Biochemist: The target is a CFEM domain-containing protein from Trichoderma, possibly just one domain of it: MKFSITFITLISTVFGQLGNIPSCAVNCIEQSVVKVTGCGSTDVDCACPHFDDIENDAIPCVISSQGCGPNANHDQIVAAAQDLCAGHE

The starting binder is a nanobody: EVQLVESGGGLVQPGGSLRLSCAASGGTFSSSFMGWFRQAPGKEREFVAAIRVSRGRIAYADSVKGRFTISADNSKNTAYLQMNSLKPEDTAVYYCAKFGDTDDVDWGQGTLVTVSS

Where do they meet?

Structural biologist: Everything here, structures and outcomes alike, is predicted and untested by experiment. I number each chain sequentially, without an antibody scheme. The binder's F33, F37, F47, A59 and F99 cover a hydrophobic patch formed by the target's I59, P60, I63 and P70. In CDR2, R52, R55 and R57 form salt bridges with the target's D75, E55 and D52. CDR3 runs along the target from P70 to D75, making backbone hydrogen bonds.

Biochemist: What does V105Y do in CDR3?

Structural biologist: It is predicted to be severely damaging. V105 rests against the target's P70 and N71, and with tyrosine no reliable complex emerges. The ring is probably too bulky for that spot. The starting design remains our reference, the best so far.

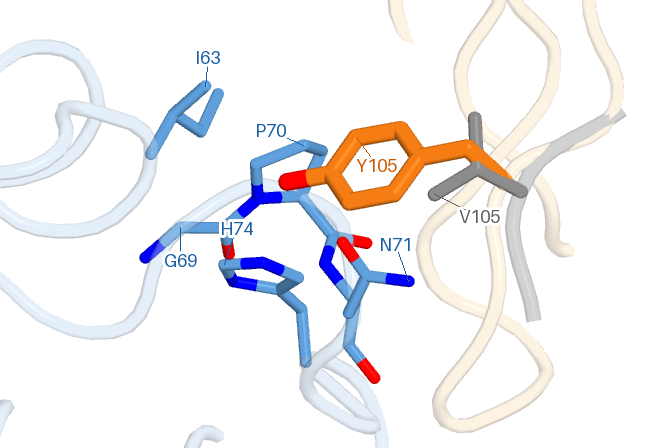
V105Y overlaid on the reference complex near the target's P70 and N71, with the old side chain gray, the new one orange and target residues blue. Only one of the repeated predictions is pictured each time, with dashes for its possible hydrogen bonds; the text goes by what most predictions agree on, which may be fewer bonds.

Biochemist: And D103E, in the same loop?

Structural biologist: That is computed to be favorable, and it becomes the reference. Aspartate only grazes the target's N71, A72 and N73, whereas E103 makes a backbone hydrogen bond to N71 and lies against A72. The charge is unchanged, so the extra methylene may help the residue settle onto the target's loop.

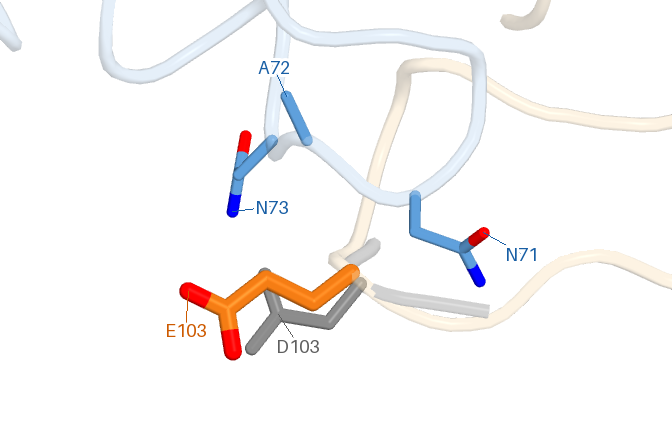
D103E beside the target's N71, A72 and N73.

Biochemist: What about G56P+R57E in CDR2?

Structural biologist: The pair is predicted to be tolerated, without gain, so the reference stays. Neither residue at binder position 56 makes a lasting contact. R57 forms salt bridges with the target's D52 and E55, hydrogen bonds to N56 and leans on I59. Glutamate keeps only the I59 contact and puts a negative charge near E55. Meanwhile, the binder's F47 gains the target's S64, and F33 loses I59. The salt bridges appear dispensable, at least in this combination.

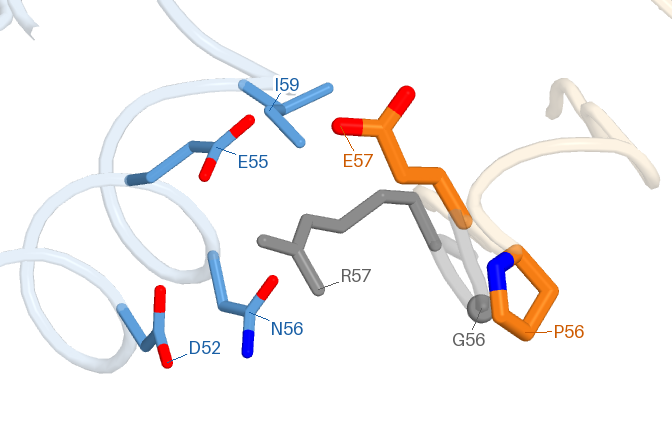
G56P+R57E with the target's D52, E55, N56 and I59.

Biochemist: How does D101S fare in CDR3?

Structural biologist: It is computed to be neutral and is not kept. In the reference, D101 only brushes the target's N73 and D75, while serine makes a backbone hydrogen bond to N73. The carboxylate seems to contribute little.

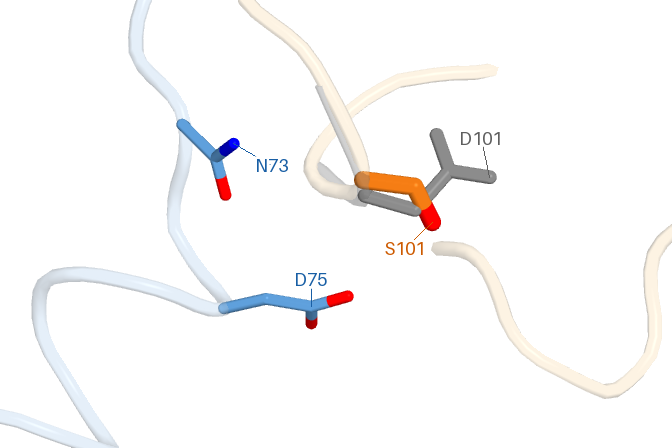
D101S near the target's N73 and D75.

Biochemist: And G100V+E103Q, both in CDR3?

Structural biologist: Together they are computed to be strongly unfavorable, and we drop them. G100 normally pairs backbone to backbone with the target's H74 and D75, and E103 holds N71 and A72, but this mutant has no dependable placement. Valine could crowd the backbone pairing, though this mutant cannot separate the two mutations.

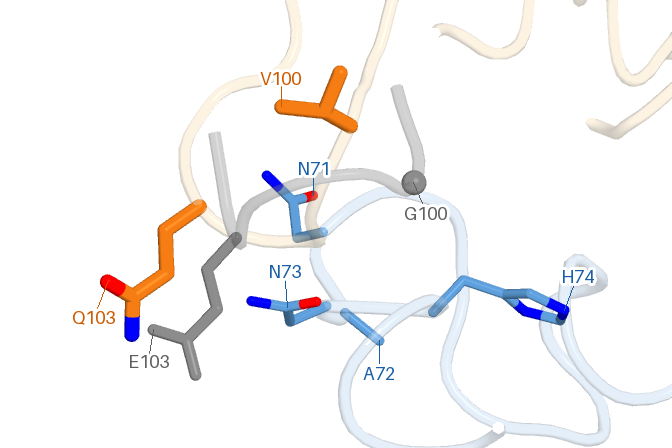
G100V+E103Q overlaid on the reference complex, with the target's N71 through H74.

Biochemist: What happens with R57L+D101N?

Structural biologist: This mutant is predicted to be tolerated, about level with the reference, which stands. Leucine gives up arginine's polar contacts but still touches the target's I59, and N101 makes a backbone hydrogen bond to N73. Again, position 57 seems able to do without a positive charge.

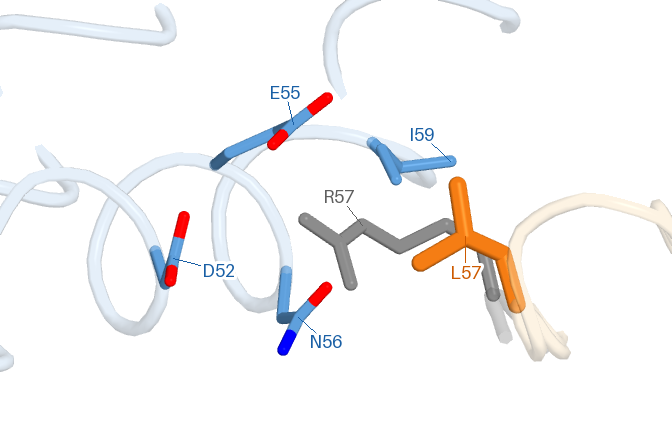
R57L with the target's D52, E55, N56 and I59.

Biochemist: And G56T alone?

Structural biologist: The computed effect is neutral, so it is not carried forward. Glycine has no steady partner, and threonine just skims the target's N56. This position apparently lies at the margin of the interface.

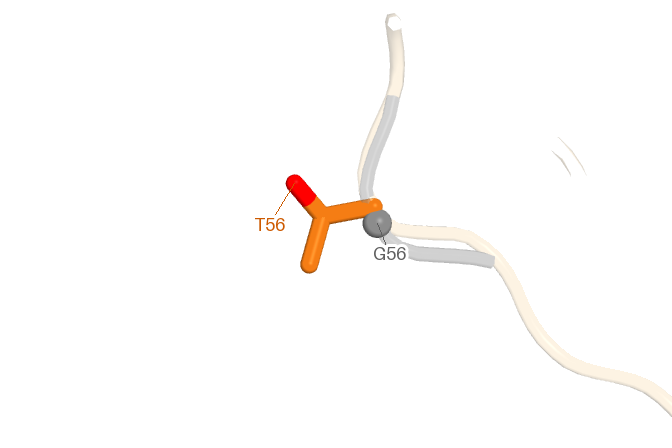
G56T, with no target residue close enough to be drawn.

Biochemist: What does G100M do?

Structural biologist: On its own, it is predicted to be highly damaging, and the reference holds. The glycine's backbone bonds to the target's H74 and D75 give way to an uncertain complex. Such a close approach may leave no room for a side chain, or may need a backbone shape that only glycine adopts easily.

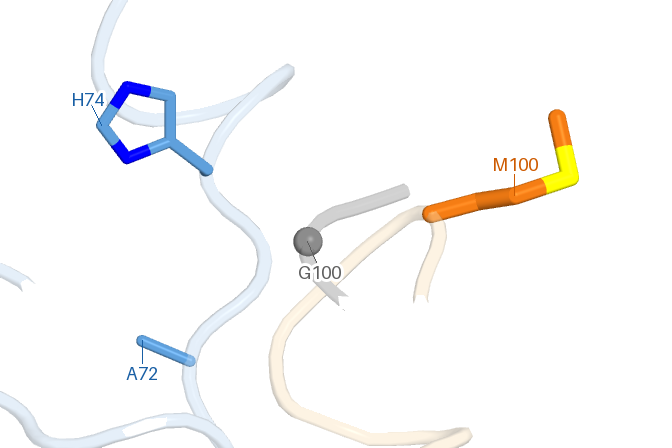
G100M overlaid on the reference complex, near the target's A72 and H74.

Biochemist: How about R57K+E103I?

Structural biologist: That combination is predicted to be advantageous, and both mutations join the reference. K57 loses the salt bridge to the target's D52 but keeps the one to E55, the hydrogen bond to N56 and the contact with I59. Like glutamate, I103 makes a backbone bond to N71 and rests on A72. The binder's F47 also picks up the target's S64. Isoleucine may suit alanine's methyl group, but the contacts do not clearly explain the gain, and neither mutation can take the credit alone.

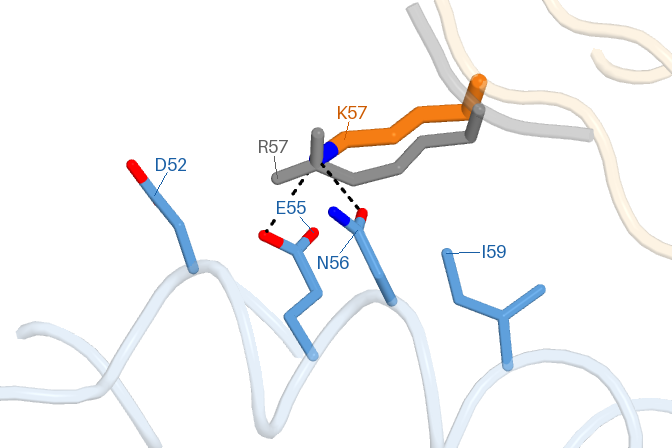
R57K with the target's D52, E55, N56 and I59.

Biochemist: And G100D on that background?

Structural biologist: It is computed to be very unfavorable and is discarded. Where glycine bonds to the backbone of the target's H74 and D75, aspartate leaves no convincing arrangement. Since uncharged methionine fares badly too, I suspect the side chain's presence more than its charge.

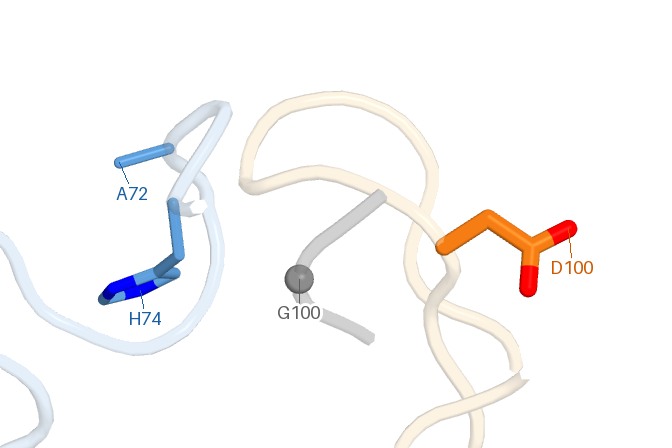
G100D overlaid on the reference complex, near the target's A72 and H74.

Biochemist: What about R52Y in CDR2?

Structural biologist: The mutation is computed to be favorable and enters the reference. The binder's R52 forms a salt bridge with the target's D75, whereas tyrosine both hydrogen bonds to D75 and lies against it. The contact between the binder's F47 and the target's S64 disappears. A fairly rigid ring with a hydroxyl may fit here better than a flexible charged chain.

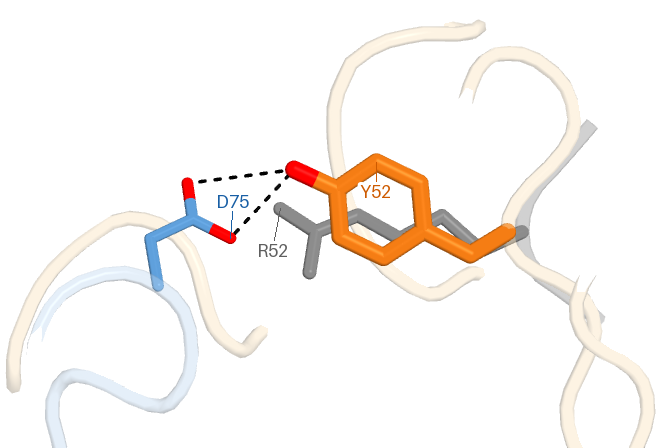
R52Y beside the target's D75.

Biochemist: And F33Y+D101Y, in CDR1 and CDR3?

Structural biologist: The pair is predicted to be severely damaging, so neither is kept. In the reference, F33 covers the target's I59 and I63, and D101 makes a backbone bond to N73. The mutant cannot be placed with confidence. A hydroxyl in the hydrophobic patch or a large ring at 101 could be responsible, or both.

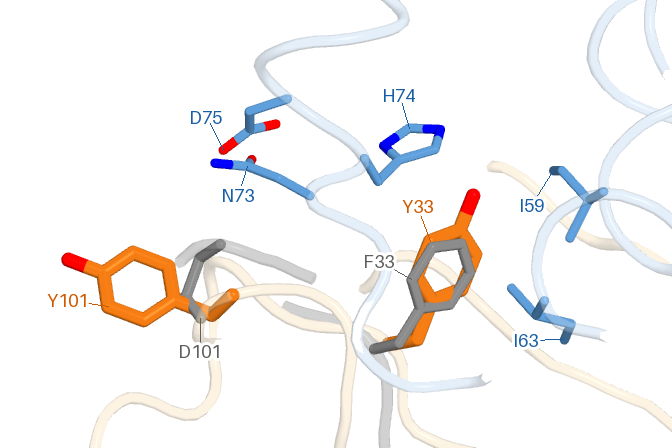
F33Y+D101Y with the target's I59, I63, N73, H74 and D75.

Biochemist: What does G100A do?

Structural biologist: It is computed to be strongly unfavorable, leaving the reference unchanged. One added methyl group replaces the pairing with the target's H74 and D75 by an unreliable complex. That strengthens the inference that this position needs glycine itself.

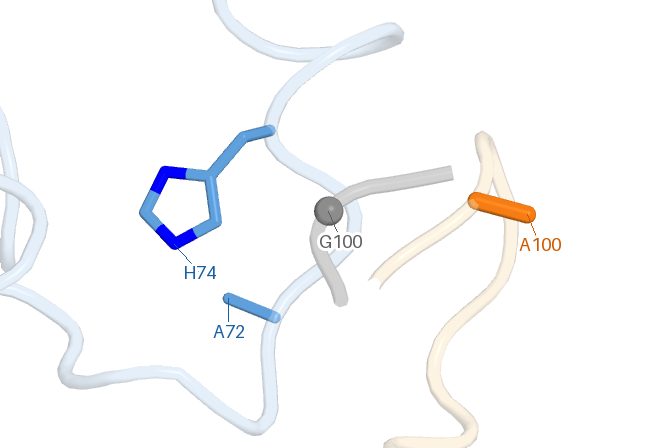
G100A overlaid on the reference complex, near the target's A72 and H74.

Biochemist: And its neighbor, with F99M?

Structural biologist: That is predicted to be highly damaging, and phenylalanine stays. F99 sits against the target's I63 and P70, while methionine yields no trustworthy complex. Both are hydrophobic, so the broad, rigid ring is probably what matters.

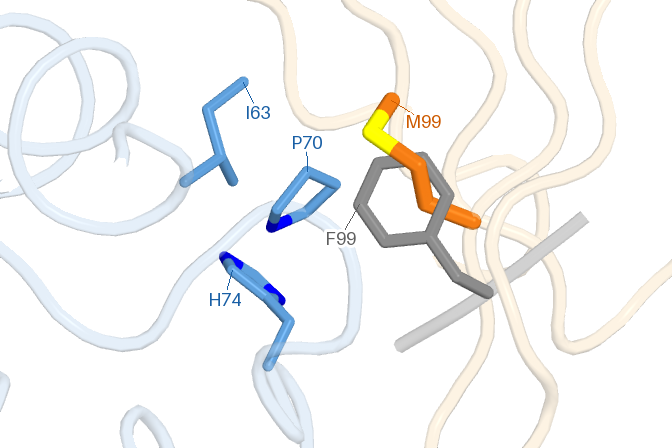
F99M with the target's I63, P70 and H74.

Biochemist: How does T102S+I103T fare in CDR3?

Structural biologist: It is predicted to be tolerated but no improvement, so we keep the reference. Either residue at 102 only grazes the target's A72 and N73. T103 retains the backbone bond to N71 but loses the A72 contact, while the binder's F33 gains the target's H74. Isoleucine therefore does not look essential.

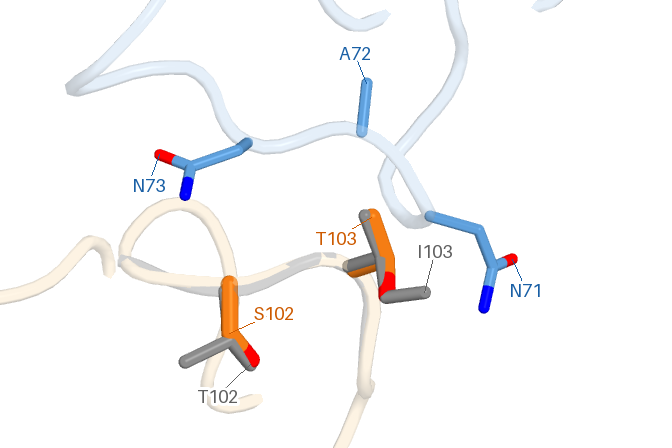
T102S+I103T beside the target's N71, A72 and N73.

Biochemist: And G100S+I103V?

Structural biologist: This mutant is computed to be very unfavorable and is set aside. G100's bonds to the target's H74 and D75, and I103's hold on N71 and A72, give way to an ill-defined complex. Given the single mutants at 100, serine is the likelier cause, although valine's effect is not isolated.

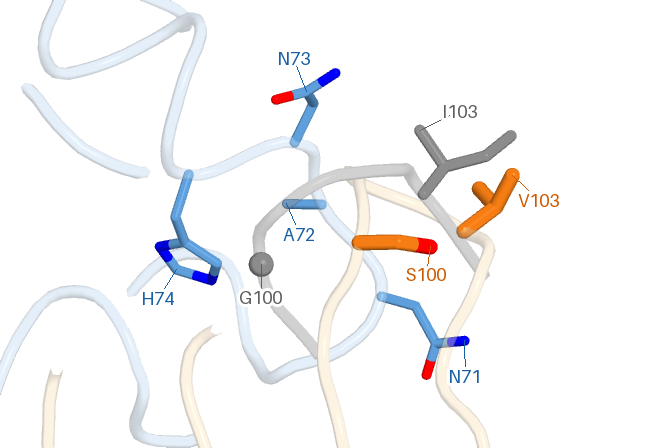
G100S+I103V overlaid on the reference complex, with the target's N71 through H74.

Biochemist: Which design comes out best overall?

Structural biologist: The one carrying R52Y+R57K+D103I, which is predicted to be far better than the start and has a confidently modelled interface: EVQLVESGGGLVQPGGSLRLSCAASGGTFSSSFMGWFRQAPGKEREFVAAIYVSRGKIAYADSVKGRFTISADNSKNTAYLQMNSLKPEDTAVYYCAKFGDTIDVDWGQGTLVTVSS

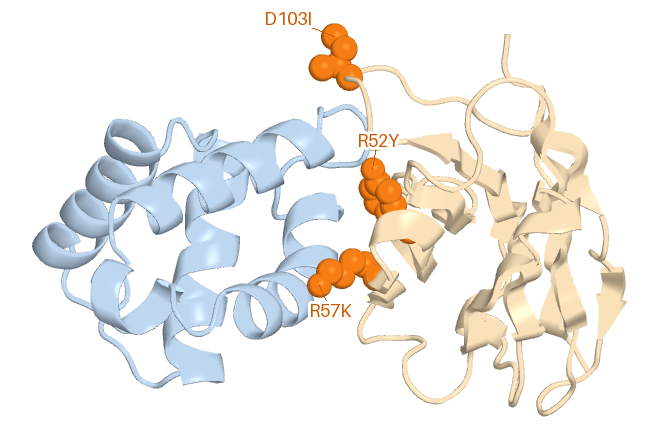
The whole final complex, with the target pale blue, the binder pale orange and the side chains that differ from the start as orange spheres.

Biochemist: So what does this target want from a binder?

Structural biologist: The predictions favor hydrophobic cover over the target's I59, P60, I63 and P70, supplied by the binder's F33, F37, F47, A59, F99, V105 and W107. They favor a CDR3 backbone that hydrogen bonds along the target's N71 to D75, with glycine at 100. Position 103 does better with glutamate than aspartate, and the best design has isoleucine there against the target's A72.

In CDR2, tyrosine at 52 is preferred to arginine opposite the target's D75. Lysine serves at 57, although its charge looks optional. Binder positions 56 and 102 seem permissive, and 101 accepts small polar residues.

The predictions argue against any side chain at 100, methionine in place of the ring at 99, tyrosine at 105, and tyrosines at 33 and 101 together. Overall, they seem to reward close fit and backbone pairing more than salt bridges.